The target is a MoaD family protein from Eubacteriales.

Target sequence: MRNSRSWVCKMPRGGWLGMMGLNEGKDSMVTISVVFQGNYRLLTGQGRVEIQLPQGSSVNDLIAYLADRYGGDLRDQLIDPGTGKVWSLMALAVNGKILNSVEKFSLILKTGDEVLFLPPALGG

Starting minibinder: PSAKERKALKKLQKDAVKLAKKMMKKLGDNATVKEYVKSLKKNHKKIKKLLKKYGLDENKKYSFYGEGAAFEVEPPENDDAYYESLLQ

Co-folded model of the target and the binder:
């Protein structure tokens, strides 16, 4: 009884032509520039990519997004499959400043932030 | 890999993790990318010495098995140009 009547009509997807391209972006989404260095560049095939995330997203949320988007070997370099958490010795920079421990990955991202993935101290 | 090589790799992994933790702690909260890359180069030289110490091939890429912690210990780059490229 619920599956066809009100839900379809209340979701004016393609019918919002006047709002086309308007994702409420400044209020609901942030745009992050991600730079891949070292092995990350090889695993993704990209040096730089623009990523949109919900407002309030953290570095941890960005990493989860990237792991899901690229999958495979990139996911393995980002996420410890045994714990489901980011590898404890991952190195990255936000706006040119190194986050020196994963406890800092709760940092909230905003539009215009740049996140740089760097080779880890463990090796290249 | 041989049992001897597996034992050497366990020792390498333990020491490399220790070195990496020490490096990251010394960097502090607001290190620049340039400072990180400088420290990275020094730390990778230490890892290369560990490969030699444990009788492992300095030019071989090693993988760790079995823990879901598949960090590859790659041979450190020998080329200053590589580290310079990380600043671009």
């Amino acid at each position: 009884m619920r599956n066809s009547r009100s839900w379809v009509c209340k979701m004016p997807r393609g019918g919002w032509l006047g709002m086309m391209g308007l994702n409420e972006g400044k209020d609901s989404m942030v745009t992050i520039s991600v730079v891949f260095q070292g092995n990350y560049r090889l695993l993704t095939g990209q040096g730089r990519v623009e990523i949109q995330l919900p407002q309030g997203s953290s570095v941890n949320d960005l990493i989860a997004y990237l792991a899901d988007r690229y999958g495979g070997d990139l996911r393995d370099q980002l996420i410890d499959p045994g714990t489901g958490k980011v590898w404890s010795l991952m190195a990255l920079a936000v706006n040119g400043k190194i986050l020196n421990s994963v406890e800092k990955f709760s940092l909230i991202l905003k539009t215009g932030d740049e996140v740089l993935f760097l080779p880890p101290a463990l090796g290249g | 890999p041989s049992a001897k090589e597996r034992k050497a790799l366990k020792k390498l992994q333990k020491d490399a993790v220790k070195l990496a933790k020490k490096m990251m702690k010394k960097l502090g909260d607001n290190a620049t990318v340039k400072e990180y890359v400088k420290s990275l180069k020094k730390n990778h030289k230490k890892i290369k010495k560990l490969l030699k110490k444990y009788g492992l091939d300095e030019n071989k890429k090693y993988s760790f098995y079995g823990e879901g912690a598949a960090f590859e210990v790659e041979p450190p780059e020998n080329d200053d140009a590589y580290y310079e490229s990380l600043l671009q």

Every structure and every change in binding described here comes from computation, not measurement.

Q: What happens with arginine in place of Tyr65 and tyrosine in place of Phe71, on the binder's two strands?

A: Predicted binding is about the same. Arg65 hydrogen-bonds to the backbone of the target's Asp76, where tyrosine had no lasting contact. Tyr71 keeps the old ring's contact with target Leu122 and adds Pro120 and Gly123. Extra contacts alone bring no clear gain, so the starting design remains the current lead.

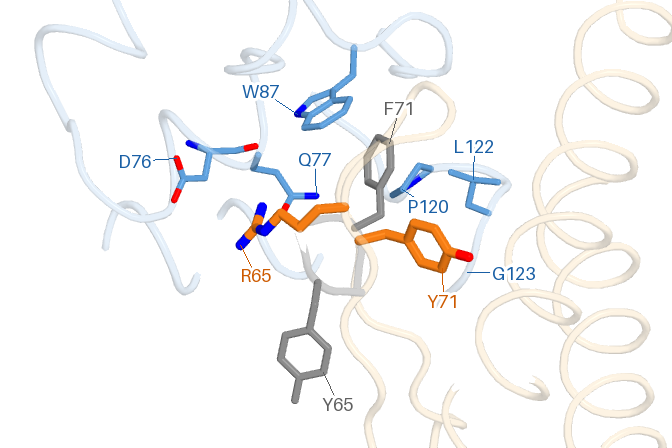
Arginine in place of Tyr65 and tyrosine in place of Phe71 near Asp76 and Leu122, with old side chains gray, new ones orange and target residues blue. These views use one predicted model apiece and draw its polar contacts as dashes; only those that persist from model to model count as bonds in the text.

Q: What about those two swaps plus tyrosine in place of Pro76, in a binder loop?

A: This design outperforms the start in silico and becomes the current lead. Arg65 now forms a salt bridge with the target's Asp76, and Tyr71 rests against Leu122 and Gly123. The loop swap is all that distinguishes this step from the previous one, yet Tyr76 only grazes target Gly124, which proline did not steadily reach. Its benefit may be indirect.

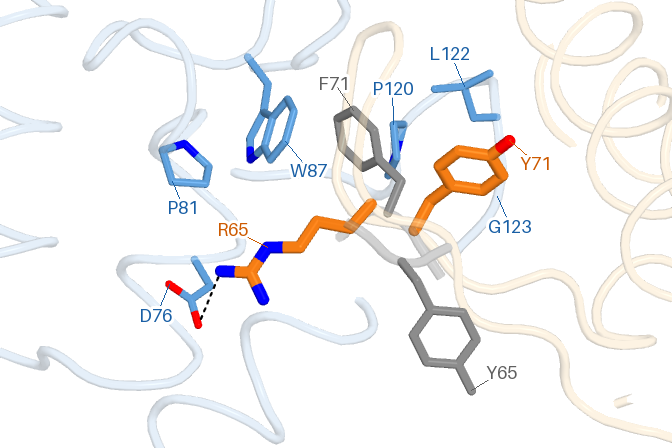
Arginine in place of Tyr65 and tyrosine in place of Phe71, with target Asp76, Leu122 and Gly123.

Q: How does the binder fare with glutamate in place of Ala20 (first helix), serine in place of Ala70 (second strand) and alanine in place of Ser85 (third helix)?

A: It is predicted to bind worse, and the swaps are dropped. Glu20 trades the target's Leu122 for Leu89, bringing a charge to a nonpolar patch, which may be costly. Ser70 stays against target Trp87 but loses the backbone hydrogen bond to Gln77. Ala85 keeps the one to Gln37.

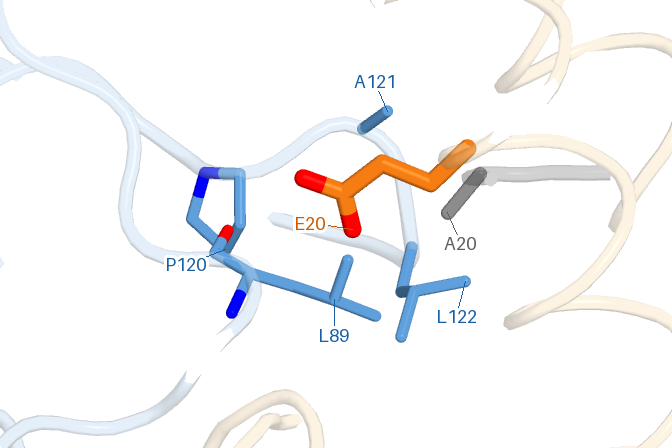
Glutamate in place of Ala20, with target Leu89, Ala121 and Leu122.

Q: What follows from glutamate in place of Lys21 (first helix) and isoleucine in place of Leu86 (third helix)?

A: The predicted effect is negative, so neither is kept. Position 21 still leans on the target's Leu89, with its charge reversed. Leu86 touched both Gln37 and Pro119 of the target, but isoleucine, which branches closer to the backbone, touches only Pro119.

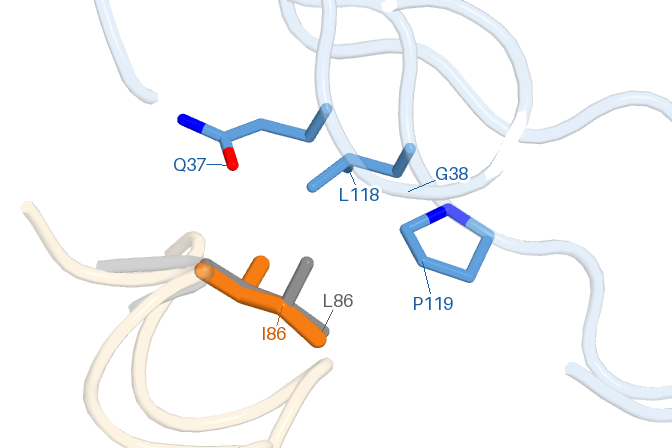
Isoleucine in place of Leu86, with target Gln37 and Pro119.

Q: What do phenylalanine in place of Tyr76 (loop) and glutamine in place of Tyr82 (third helix) do?

A: The pair underperforms in silico and is set aside. Both tyrosines brushed the target's Gly124, and Tyr82 also Gly38 and Pro119. Neither replacement holds a contact, and binder Tyr71 leaves Gly123. Even light contacts around the target's tail may count.

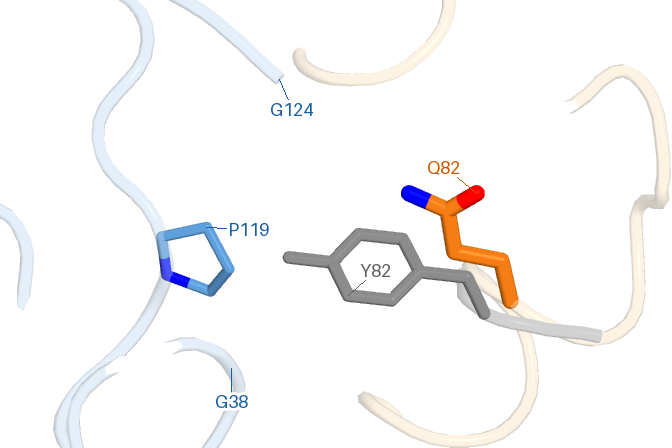
Glutamine in place of Tyr82, with target Gly38, Pro119 and Gly124.

Q: The next step puts valine in place of Met24, leucine in place of Val33 and glutamine in place of Leu86, one in each helix. What is the result?

A: Predicted binding is far worse, and the current lead stands. The shorter Val24 loses methionine's packing and backbone hydrogen bond with the target's Asn100. Leu33 keeps its backbone bond to Gly96, while its packing shifts toward Leu118. Polar Gln86 gives up Gln37 and Pro119 and merely skims Glu114.

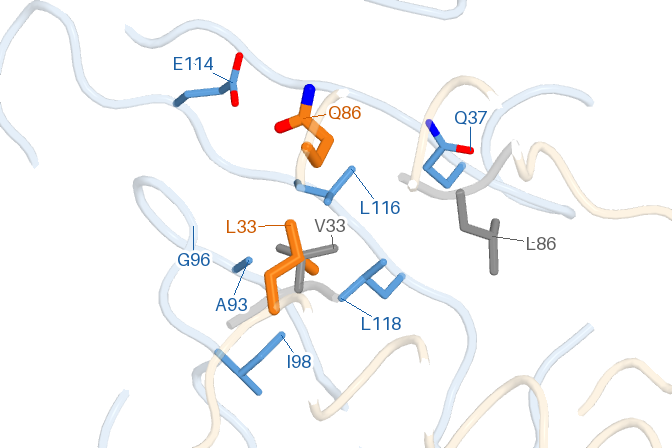
Leucine in place of Val33 and glutamine in place of Leu86, with target Gln37, Gly96, Glu114 and Leu118.

Q: And valine in place of Asp29, in the loop after the first helix, with lysine in place of Leu86?

A: This version underperforms badly in silico and is discarded. Valine cannot make aspartate's salt bridge with the target's Lys104. Charged Lys86 leaves Pro119 and hardly reaches Gln37. Losing either the ion pair or the nonpolar contact could explain the drop.

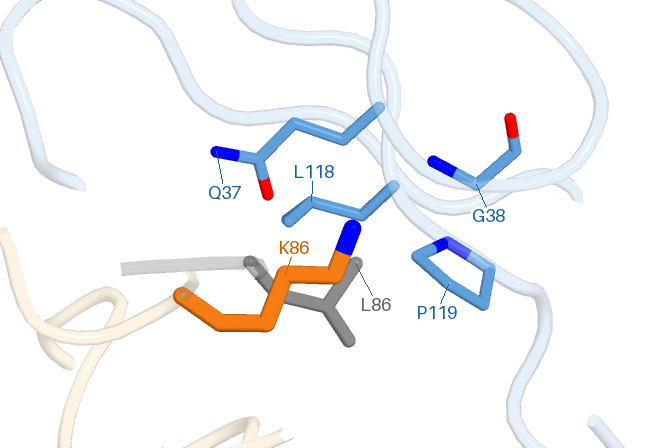
Lysine in place of Leu86, with target Gln37 and Pro119.

Q: What comes of leucine in place of Ala20 and methionine in place of Tyr71?

A: The predicted effect is neutral, and the current lead is retained. Leu20 moves from the target's Ala121 and Leu122 to Leu89 and Pro120. Met71 also settles on Pro120, leaving Leu122 and Gly123. One set of largely nonpolar contacts seems to substitute for another.

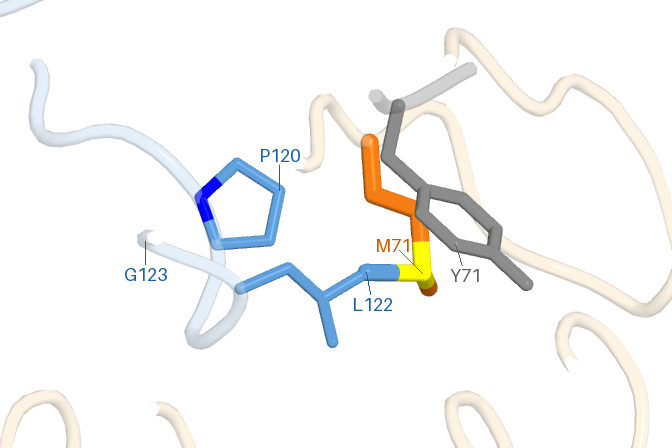
Methionine in place of Tyr71, with target Pro120, Leu122 and Gly123.

Q: How about leucine in place of Ile47 (second helix) and methionine in place of Ala70?

A: The design is predicted to bind worse and goes no further. Leu47 touches the target's Leu122 as isoleucine did. Met70, however, loses alanine's packing on Trp87 and its backbone bond to Gln77, and nearby binder Gly68 loses its backbone bond to Leu89. A long side chain may not fit here.

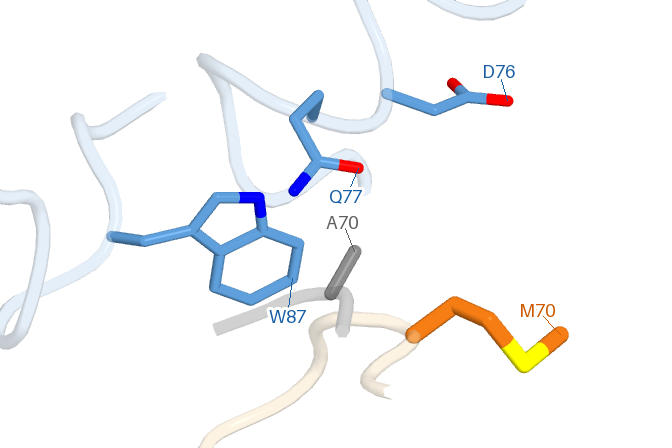
Methionine in place of Ala70, with target Gln77 and Trp87.

Q: What happens with phenylalanine in place of Leu27 (first helix), isoleucine in place of Val33 and methionine in place of Leu86?

A: The trio underperforms in silico and is not adopted. Position 27 gains a backbone hydrogen bond to the target's Asn100, but binder Met24 and Gly28 lose theirs. Ile33 adds packing on Ala93 while losing the backbone bond to Gly96. Met86 keeps Pro119 but, like the other replacements for this leucine, no longer packs against Gln37.

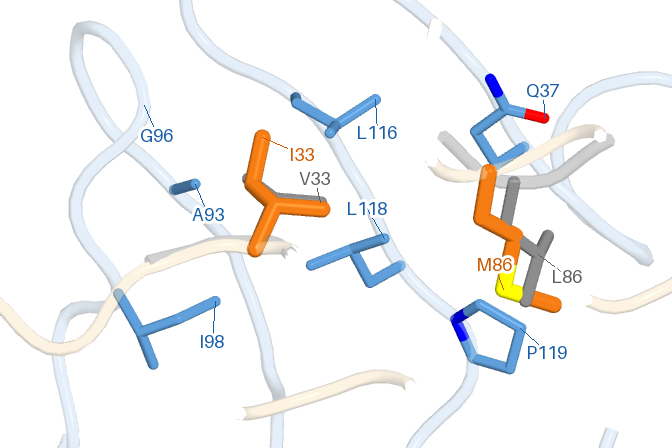
Isoleucine in place of Val33 and methionine in place of Leu86, with target Gln37, Ala93, Gly96 and Pro119.

Q: What is the effect of phenylalanine in place of Ala20 and lysine in place of Arg65?

A: It is predicted to be negative, so both are dropped. Phe20 adds the target's Leu89 to alanine's contacts, but the binder's second helix loses contacts with Pro119, Pro120 and Ala121, perhaps displaced by the ring. Lys65 preserves the salt bridge to target Asp76 without arginine's packing.

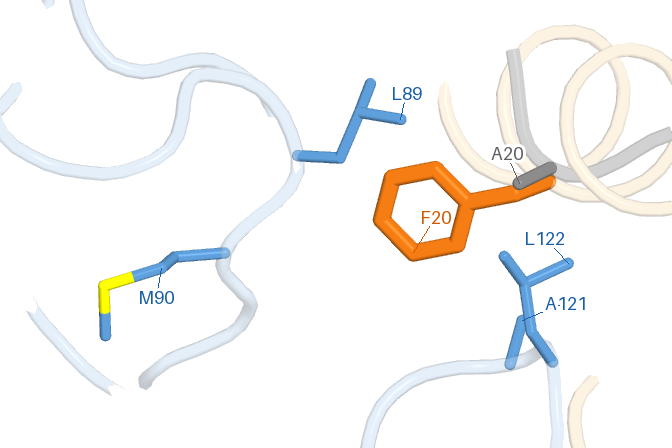
Phenylalanine in place of Ala20, with target Leu89, Ala121 and Leu122.

Q: What about phenylalanine in place of Lys21, valine in place of Leu40 (second helix) and leucine in place of the binder's last residue, Gln88?

A: Predicted binding worsens, leaving the current lead unchanged. Phe21 adds the target's Ser88 to its Leu89 contact, while the shorter Val40 keeps Ala121 but no longer reaches Pro119. The binder's last residue only grazes Gln37 either way. These modest shifts do not single out a cause.

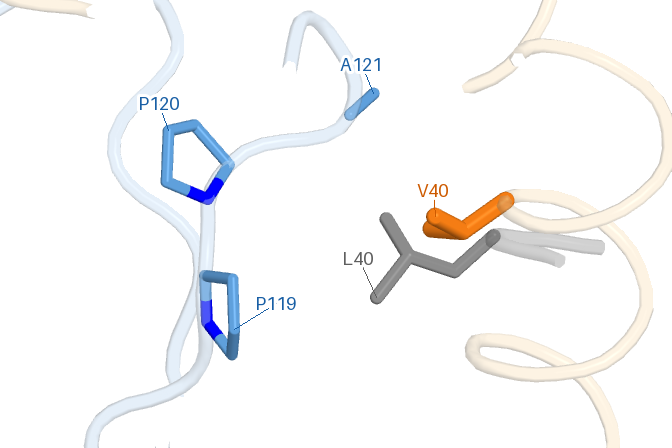
Valine in place of Leu40, with target Pro119 and Ala121.

Q: This step has tyrosine in place of Lys21, lysine in place of Met23 (first helix) and tyrosine in place of Ala31 (loop). How does it fare?

A: It is predicted to bind much worse and is set aside. Tyr21 still meets the target's Leu89, but Lys23 abandons Ala121, a nonpolar partner better suited to methionine. Tyr31 keeps the backbone bond to Ile98 yet loses alanine's packing there, possibly because the ring is too large.

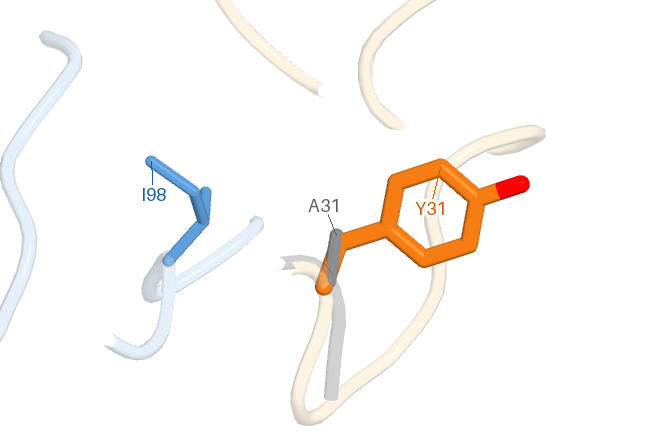
Tyrosine in place of Ala31, with target Ile98.

Q: What follows from isoleucine in place of Met23, isoleucine in place of Tyr36 (second helix) and phenylalanine in place of Tyr82?

A: The predicted effect is strongly negative, and none is kept. Tyr36 packed against the target's Ala91, Ile98 and Leu118 and hydrogen-bonded to the backbone of Pro119 and Ala121. Isoleucine, with no ring or hydroxyl, retains only Ile98 and Leu118. Ile23 scarcely reaches Ala121, and binder Ala31 comes off Ile98. Phe82's firmer contact with Gly38 does not compensate.

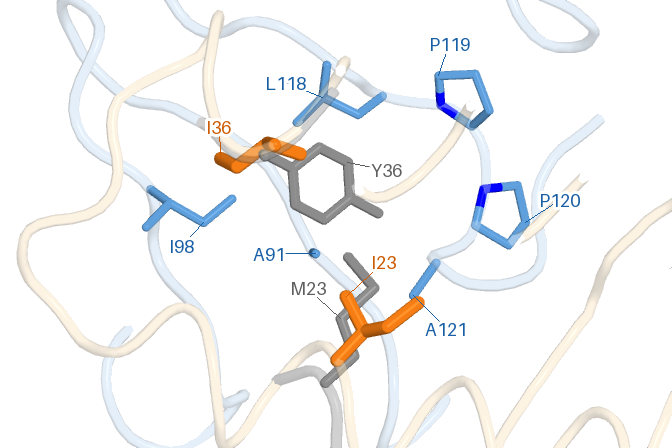
Isoleucine in place of both Tyr36 and Met23, with target Ala91, Ile98, Leu118, Pro119 and Ala121.

Q: And glutamate in place of Asp29, aspartate in place of Tyr36 and leucine in place of Tyr76?

A: The combination underperforms heavily in silico and is discarded. Glu29 keeps the charge but loses the salt bridge to the target's Lys104, suggesting that length matters. Asp36 holds only Ile98 and brings a charge to a nonpolar surface. Leu76 loses the faint contact with Gly124.

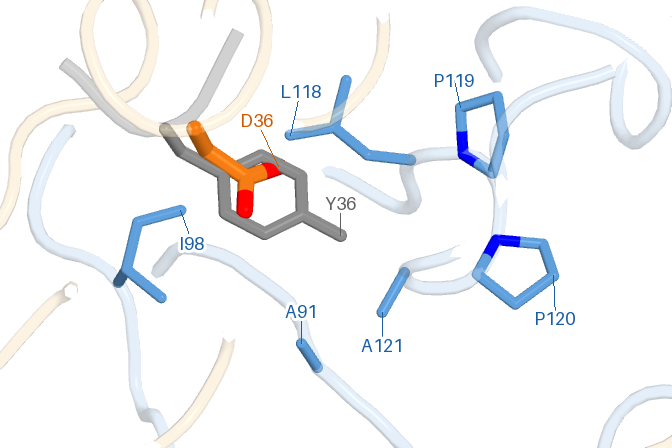
Aspartate in place of Tyr36, with target Ala91, Ile98 and Leu118.

Q: What happens with proline in place of Ala20, glutamine in place of Tyr36 and serine in place of Asn43 (second helix)?

A: Predicted binding is far worse, so the current lead stays. The modelled complex is too uncertain for new contacts to be read. All three original residues touched the target's Ala121, and proline tends to disrupt helices, but any explanation is conjecture.

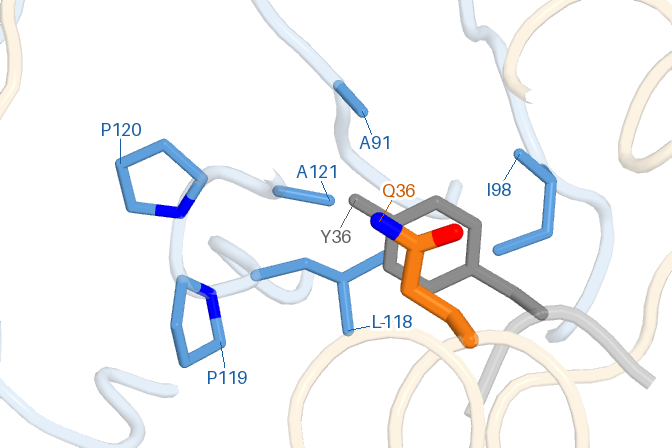
Glutamine in place of Tyr36, with target Ile98, Leu118 and Ala121.

Q: What comes of proline in place of Ala31 and asparagine in place of Glu72 (second strand)?

A: The design is predicted to bind better and becomes the current lead. Pro31 keeps both the packing and the backbone bond with the target's Ile98, and Asn72 keeps the backbone bond to Gly124. Target Asn100 gains a hydrogen bond from binder Asp29 and loses one from Met24. With contacts so similar, the gain might reflect a stiffer loop or the removed charge.

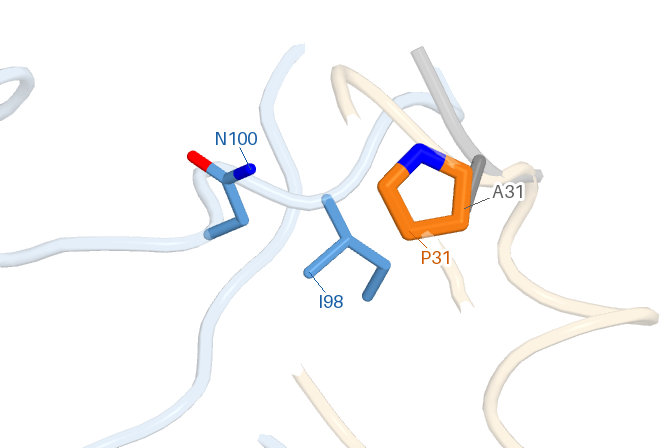
Proline in place of Ala31, with target Ile98 and Asn100.

Q: How do glutamate in place of Arg6 and isoleucine in place of Ala16 (both first helix) fare with proline in place of Glu58 (loop)?

A: Together they outperform the current lead in silico and are carried forward. Ile16 packs against the target's Leu122, which alanine hardly reached, while positions 6 and 58 have no stable target contact before or after. This added nonpolar packing is a plausible cause, though it is not tested alone. The gain comes despite binder Leu40 leaving Pro119, and Asn43 and His44 losing their hydrogen bonds to the target's backbone.

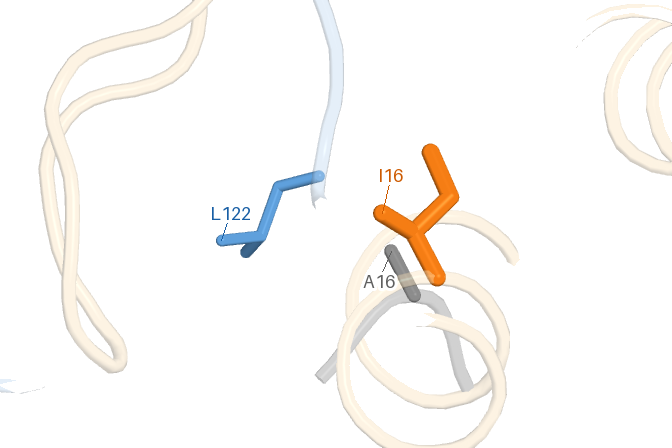
Isoleucine in place of Ala16, with target Leu122.

Q: What about isoleucine in place of Met24 and glutamate in place of Tyr36?

A: The predicted effect is sharply negative, and both are dropped. Ile24 leaves the target's Asn100 and Ala121 for Leu89. Glu36 touches only Ile98, losing tyrosine's hydrogen bonds and the rest of its packing. Every design lacking Tyr36 does far worse in silico, though each also carries other swaps.

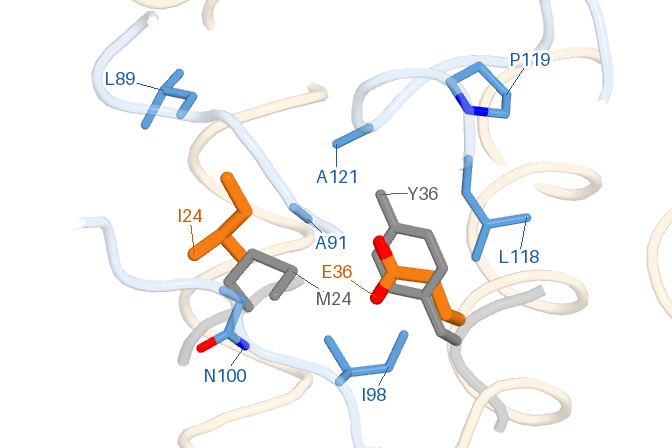
Glutamate in place of Tyr36 and isoleucine in place of Met24, with target Leu89, Ile98, Asn100 and Ala121.

The best design overall carries Glu6, Ile16, Pro31, Pro58, Arg65, Tyr71, Asn72 and Tyr76. It is predicted to bind far better than the start, with a confidently modelled interface.

Final sequence: PSAKEEKALKKLQKDIVKLAKKMMKKLGDNPTVKEYVKSLKKNHKKIKKLLKKYGLDPNKKYSFRGEGAAYNVEPYENDDAYYESLLQ

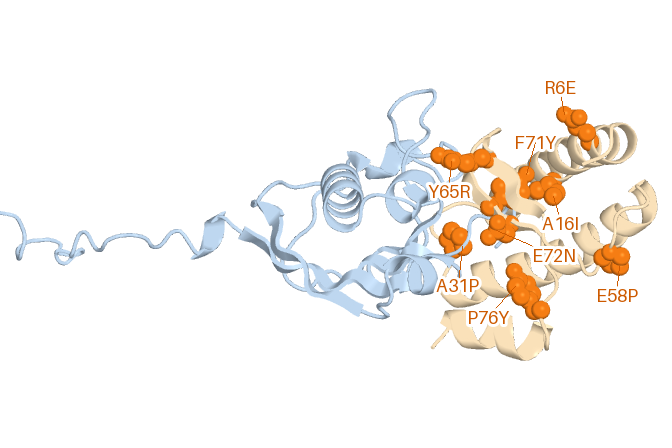
The final complex, with the target pale blue, the binder pale orange and side chains that differ from the start as orange spheres.

The predictions favor a binder that surrounds the target's tail, Pro119 to Gly124, with largely nonpolar side chains: Ile16, Ala20, Met23, Met24, Leu40, Tyr71 and Leu86. They favor tyrosine at binder position 36, where a ring covers the target's Ala91, Ile98 and Leu118 and a hydroxyl can reach the tail's backbone. Compact residues at binder positions 31, 33 and 70 suit the close backbone bonds to target Ile98, Gly96 and Gln77. Charge is favored where it has a partner, as with binder Asp29 at target Lys104 and binder Arg65 at target Asp76.

Since most swaps come in groups, the warnings are inferences. The predictions argue against replacing Tyr36 or Leu86, shortening Met24, breaking the Asp29 salt bridge, crowding positions 31 and 70, and placing new charges against the target's nonpolar surface.